Reading a minibinder interface on an archaeal [Fe-S]-binding protein

The target, an archaeal [Fe-S]-binding protein or one domain of it: MAKRLAILDANRCVGCQLCMLACSERLGFAGLNKSAIRVVSTGGVERGFTIIVCRACSDPPCARACPEDALRIREGGGVILIPDRCNGCGHCVEACDLGAIRLDEETQKPIVCVYCGYCADFCPHGVIALQEVGR

The starting binder, 88 residues long: GNHKYRIKKKYIRRMMIMLLKHLAYIAKKEGDKKGYDYYIKLIKEFEEKKENYIEKFIKILKKLLDKYKDDDQIKNLIIKNIEILENQ

The target's site combines helical residues, including L18, L21, A22, E25, D121 and F122, with loops around C16, G31 and P124. The binder meets it with helix 1, helix 4 and an N-terminal loop. All structures and binding effects here are predicted by computer, not measured.

Mutations always refer to the binder. Each design is made from, and compared with, the parent sequence, meaning the best one so far.

Problem: Is M18S predicted to disrupt the binder's association with the target?

Solution: Yes, disruption is predicted. Binder M18, in helix 1, lies against target L21, A22, E25 and F122. Small, polar serine probably cannot cover this largely nonpolar patch. The variant has no reliable pose, so this explanation, as in later such cases, is inferred from the parent's contacts.

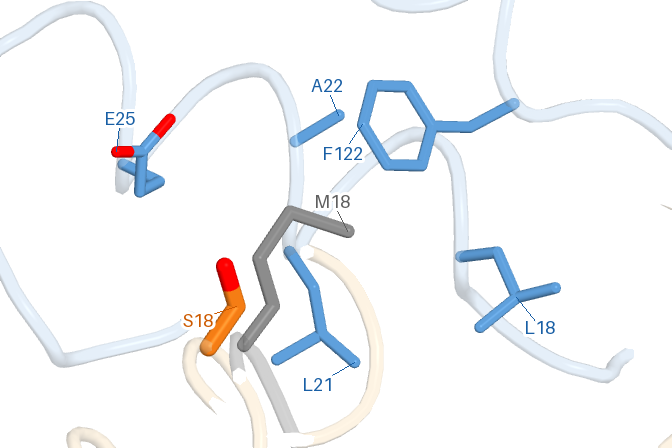
M18S near target L21, A22, E25 and F122, with the old side chain gray, the new one orange and target residues blue. Dashes in these pictures mark polar contacts in a single prediction; a bond that most other predictions lack is treated as absent in the text.

Problem: Is Y11W+L77Y expected to increase the binder's affinity for the target?

Solution: No; a decrease is expected, and placement is uncertain. Binder Y11, in helix 1, hydrogen-bonds to target D121 and rests on D121 and F122, while binder L77, in helix 4, grazes target C16 and Q17. Either larger ring could crowd the interface.

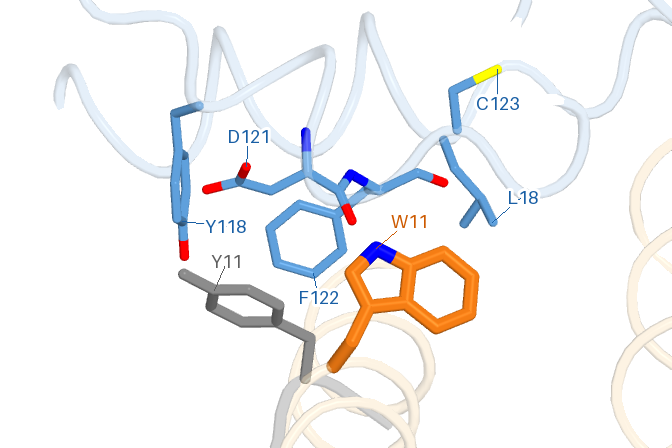
Y11W overlaid on the parent pose, near target D121 and F122.

Problem: Explain whether the L19H variant gains or loses affinity compared with the parent sequence.

Solution: It is predicted to lose affinity and has no dependable pose. Binder L19, in helix 1, only brushes target L21, so lost contact explains little. A polar ring may be unwelcome beside that leucine.

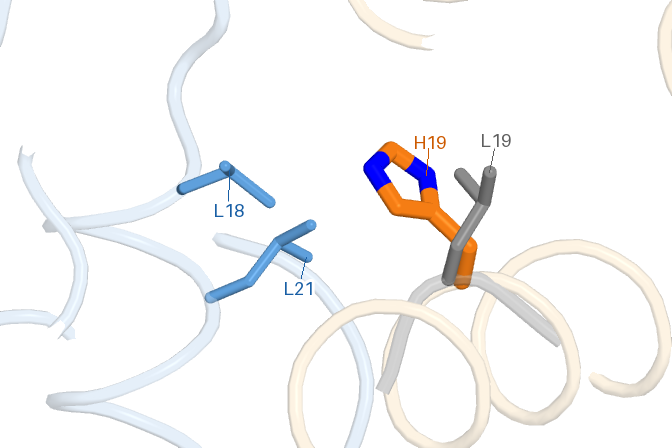
L19H overlaid on the parent pose, near target L18 and L21.

Problem: How would binding shift if the binder took on R14N?

Solution: It would likely weaken, with no clear pose predicted. Binder R14, in helix 1, forms a salt bridge with target E25 and lies against target F122. Asparagine lacks both the charge and the reach, and either loss may matter.

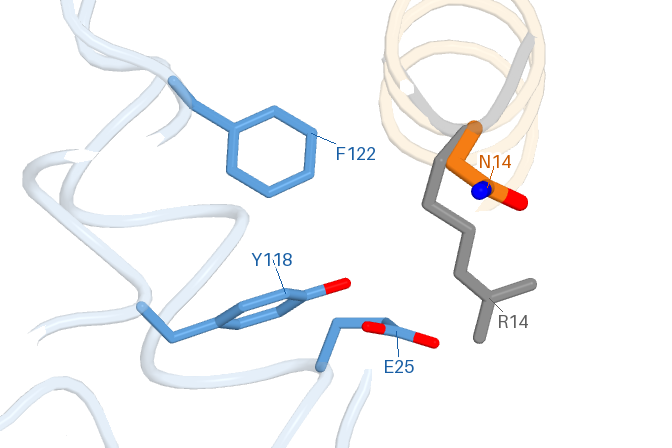
R14N overlaid on the parent pose, near target E25, Y118 and F122.

Problem: What happens to affinity when M15K+I84L is introduced?

Solution: Predicted affinity falls, and the pose becomes doubtful. Binder M15, in helix 1, touches target L18, and binder I84, in helix 4, touches target C16 and P124. Burying lysine's charge could be costly, but leucine's different branching could also be responsible.

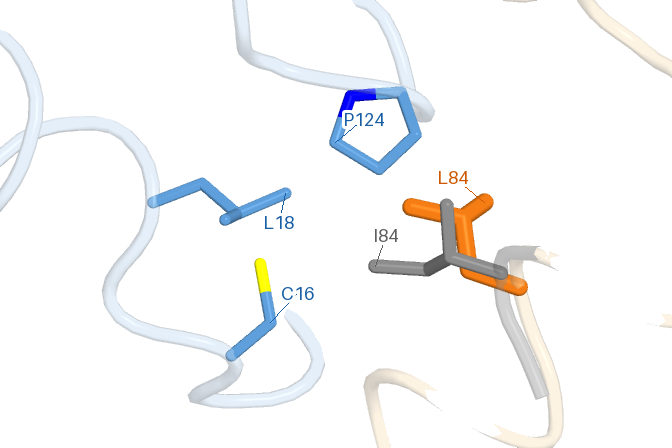
I84L overlaid on the parent pose, near target C16, L18 and P124.

Problem: Is N76L+I84T predicted to disrupt association?

Solution: No, modelled association is essentially unaffected. In binder helix 4, position 76 goes from no stable contact to grazing target V45. The smaller T84 keeps target P124 but gives up C16, so that contact seems dispensable in this pairing. The parent sequence stays.

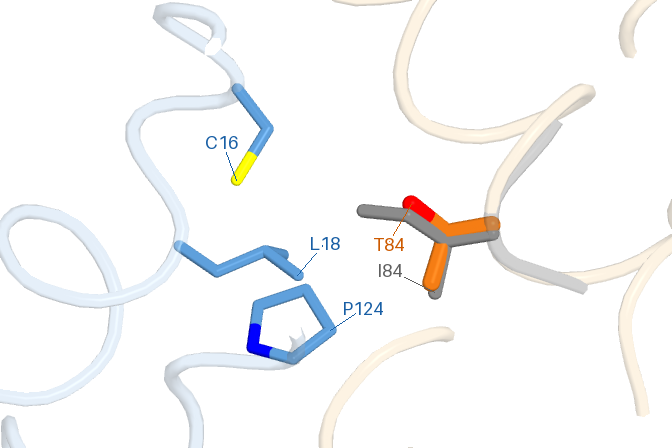
I84T near target C16, L18 and P124.

Problem: Is M15L expected to increase affinity?

Solution: No; little change is expected. Leucine meets target L18 as methionine does, suggesting that either nonpolar chain serves. Binder Y5 also picks up target P124, without evident benefit, and the mutation is not kept.

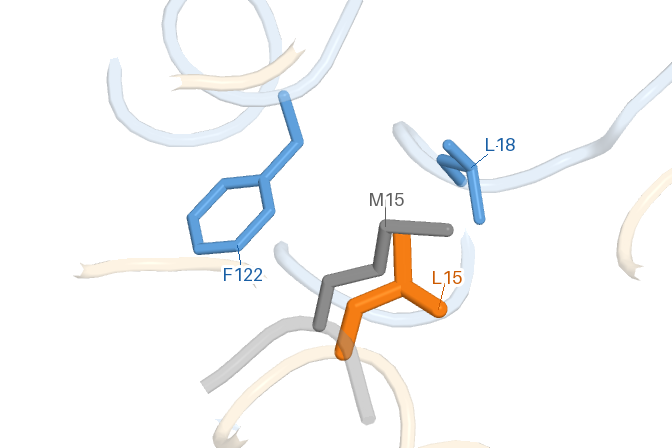
M15L near target L18 and F122.

Problem: Explain whether the M18V variant gains or loses affinity.

Solution: It loses predicted affinity and cannot be placed reliably. Valine is nonpolar but probably too short to span target L21, A22, E25 and F122 as methionine does. Together with the serine result, this suggests that size matters here.

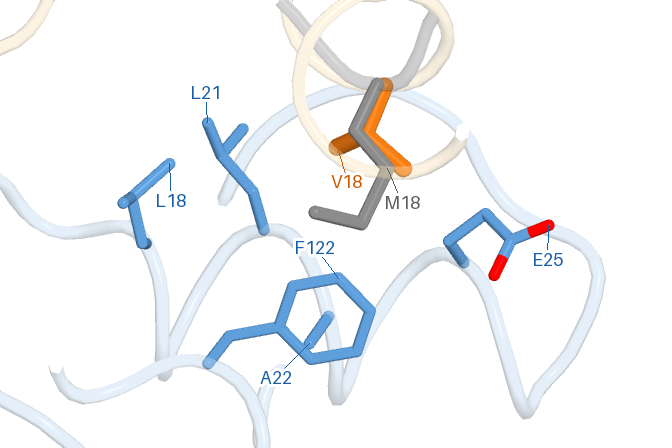
M18V overlaid on the parent pose, near target L21, A22, E25 and F122.

Problem: How would binding shift with H22A?

Solution: It is predicted to weaken, leaving the pose uncertain. Binder H22, in helix 1, sets its ring against target L21, G31 and L32. Glycine has no side chain and leaves room for a flat partner, which alanine's methyl probably cannot fill.

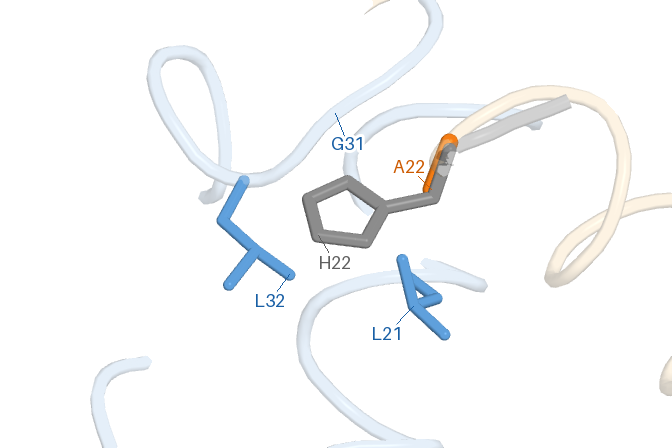
H22A overlaid on the parent pose, near target L21, G31 and L32.

Problem: What happens to affinity when R6Y+M18Y is introduced?

Solution: Computed affinity falls, and no trustworthy pose emerges. Binder R6, in the N-terminal loop, hardly reaches target P124, whereas binder M18 is central. A rigid ring may fit poorly among target L21, A22 and F122, though R6Y could contribute.

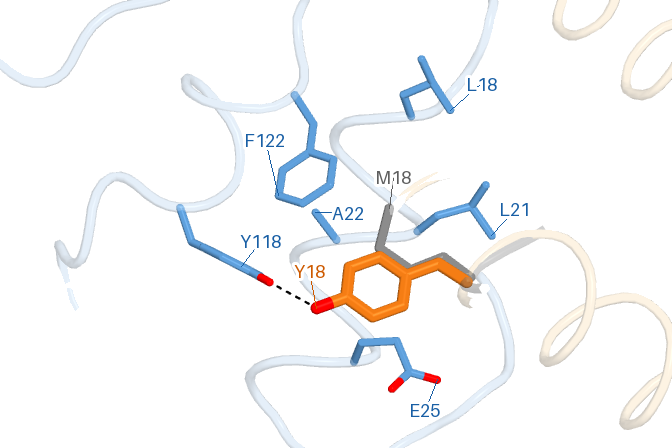
M18Y near target L21, A22, E25 and F122.

Problem: Is Y11Q+L77Q predicted to disrupt association?

Solution: Yes, disruption is predicted, with the binder's position unresolved. The pair removes a ring from target D121 and F122 and puts a polar amide near target C16 and Q17. Both unsuccessful changes at binder position 11 come with a change at 77, so neither position can be blamed alone.

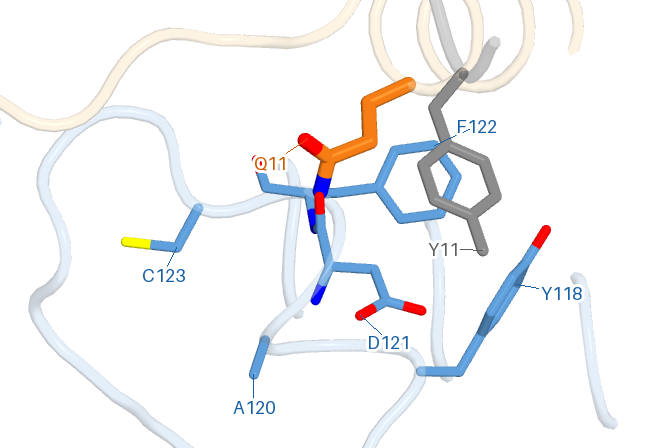
Y11Q overlaid on the parent pose, near target D121 and F122.

Problem: Is R6E expected to increase affinity?

Solution: No; no real change is expected. Both side chains merely skim target P124. Tolerance of a reversed charge suggests that this loop position is peripheral, and the parent sequence stays.

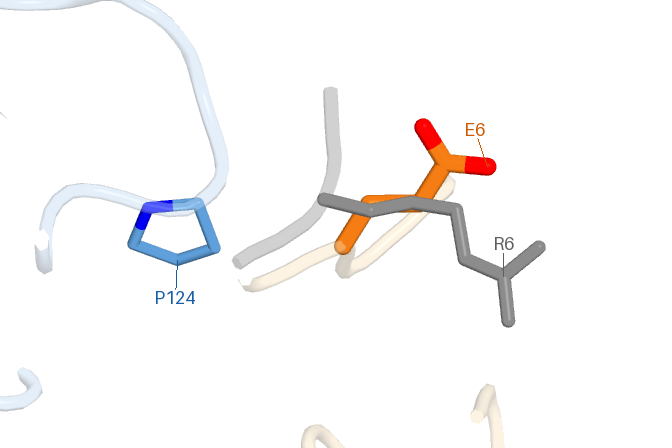
R6E near target P124.

Problem: Explain whether the M18I variant gains or loses affinity.

Solution: Neither; predicted affinity is about conserved. Isoleucine retains the contacts with target L21, A22, E25 and F122. It branches like valine but has one more carbon, apparently enough to fill the space. With no gain, M18 stays.

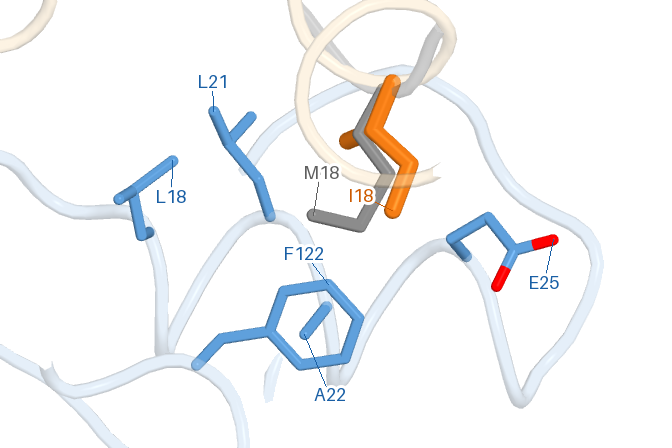
M18I near target L21, A22, E25 and F122.

Problem: How would binding shift with L77H+I84F?

Solution: It would likely weaken, and the predicted pose is unreliable. Both mutations put rings on binder helix 4, where L77 skims target C16 and Q17 and I84 meets target C16 and P124. There may be too little room, but the two effects cannot be separated.

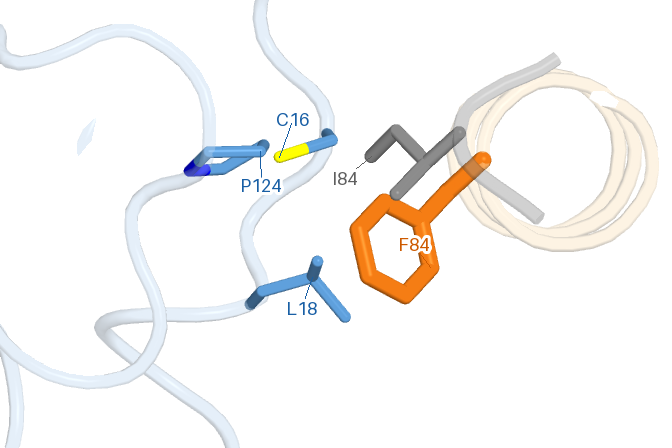
I84F near target C16, L18 and P124.

Problem: What happens to affinity when Y5I is introduced?

Solution: Predicted affinity holds roughly steady. In the binder's N-terminal loop, tyrosine touches target H125 and G126, while isoleucine touches target P124 and H125. The ring seems unnecessary, but the swap brings no advantage and is not kept.

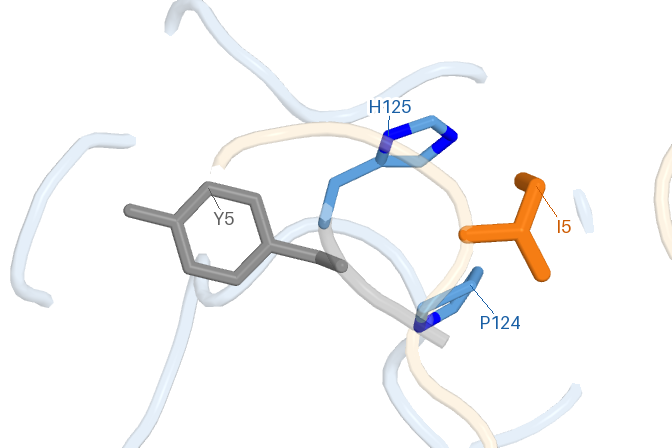
Y5I near target P124 and H125, with the old binder overlaid on the new pose.

Problem: Is N81D predicted to disrupt association?

Solution: Yes, disruption is predicted, and the pose is in doubt. Binder N81, in helix 4, only lightly touches target C16 and L18. Aspartate is similar in shape, so the likely cost is a negative charge in nonpolar surroundings, or the loss of a hydrogen-bond donor.

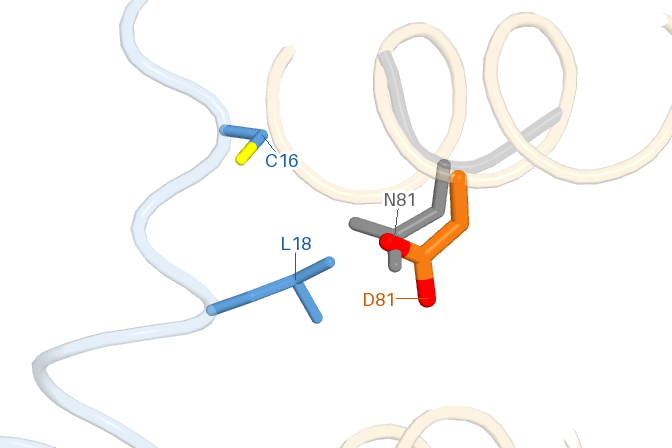
N81D overlaid on the parent pose, near target C16 and L18.

Problem: Is H22Y expected to increase affinity?

Solution: Yes, a large increase is expected. Tyrosine keeps the contacts with target L21, G31 and L32, and binder Y25 now also rests on target F29. The larger, less polar ring probably covers this surface better, consistent with the loss seen for alanine. This design becomes the parent sequence.

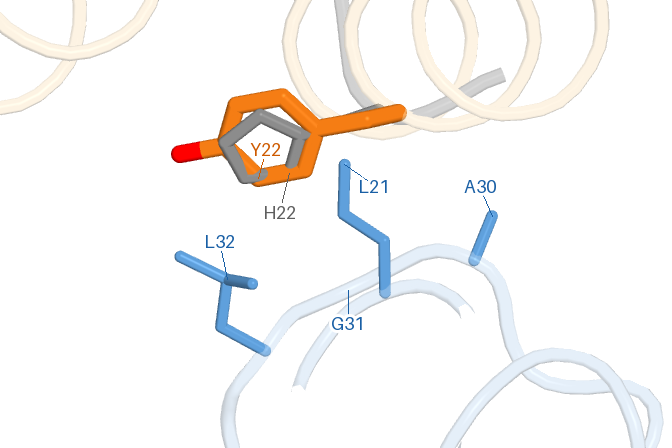
H22Y near target L21, G31 and L32.

Problem: Explain whether the Y22E+Q73N variant gains or loses affinity compared with the new parent sequence.

Solution: It loses a great deal of predicted affinity. Binder E22 still meets target L21, G31 and L32, and even hydrogen-bonds to the backbone of the last two. However, binder Y25 leaves target F29, and shortening Q73 in binder helix 4 ends its light touch on target Q17. The new bonds may not repay burying a charge and losing the ring, although Q73N may share the cost.

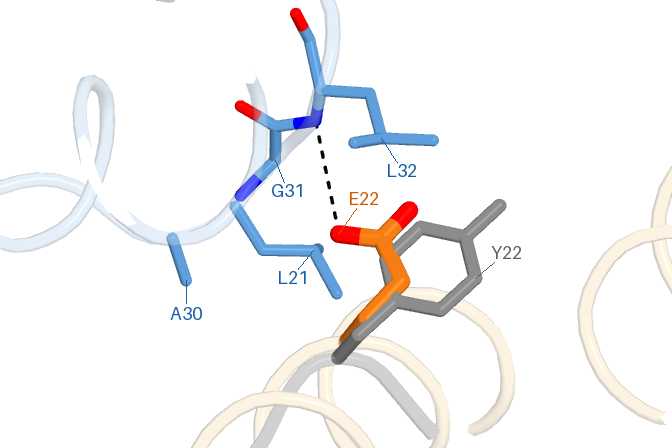
Y22E near target L21, G31 and L32.

Problem: How would binding shift with Y11N+L19I?

Solution: It is predicted to strengthen greatly. In the parent sequence, binder Y11 touches target D121 and F122 and hydrogen-bonds to the F122 backbone; N11 simply rests on F122. Binder L19 meets target L18 and L21, while I19 keeps only L18. Meanwhile, binder M15 gains target F122 and binder K80 gains target V14. Helix 1 may be settling more snugly, but the contacts do not fully explain the gain, and neither mutation can be credited alone. Both are kept.

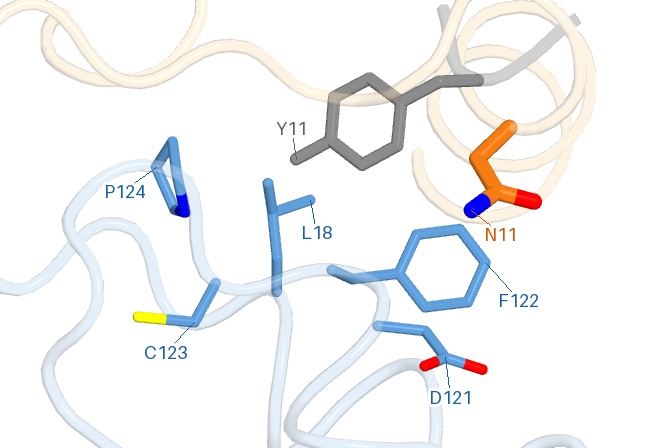
Y11N near target D121, F122 and P124.

The best design overall carries Y11N+L19I+H22Y, has a confidently modelled interface and is predicted to bind far better than the starting binder.

Its sequence: GNHKYRIKKKNIRRMMIMILKYLAYIAKKEGDKKGYDYYIKLIKEFEEKKENYIEKFIKILKKLLDKYKDDDQIKNLIIKNIEILENQ

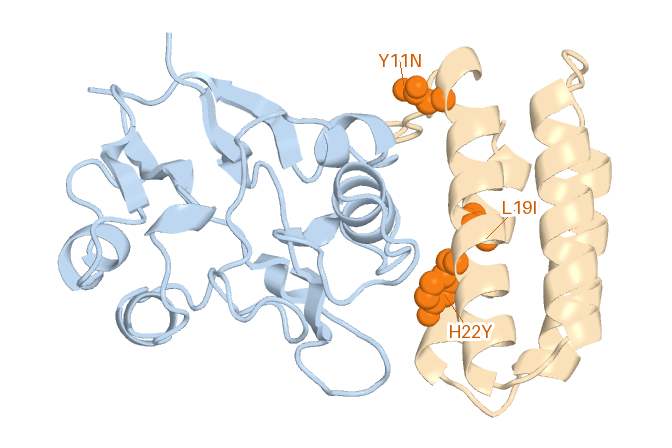
The final complex, with the target pale blue, the binder pale orange and side chains that differ from the start as orange spheres.

For this target, the predictions favor a largely nonpolar face on binder helix 1. Position 22 does best with tyrosine over target L21, G31 and L32, with binder Y25 alongside on target F29, A30 and G31. Position 18 wants a medium-sized nonpolar chain, methionine or isoleucine, and position 15 accepts methionine or leucine against target L18. Binder N11 and I19 are favored as a pair. Arginine is preferred to asparagine at 14, though in the final model it hydrogen-bonds to target Y118 and rests on F122, without the salt bridge to E25.

Binder helix 4 supports this face: in the final model, Q73 and L77 meet target Q17, K80 and I84 flank target C16, and neutral N81 hydrogen-bonds to the C16 backbone. Binder loop positions 5 and 6 appear more forgiving.

The predictions disfavor small side chains at binder positions 18 and 22, histidine at 19 and aspartate at 81. Less certainly, because they appear only in pairs, they also argue against charges at 15 and 22 and rings at 18, 77 and 84.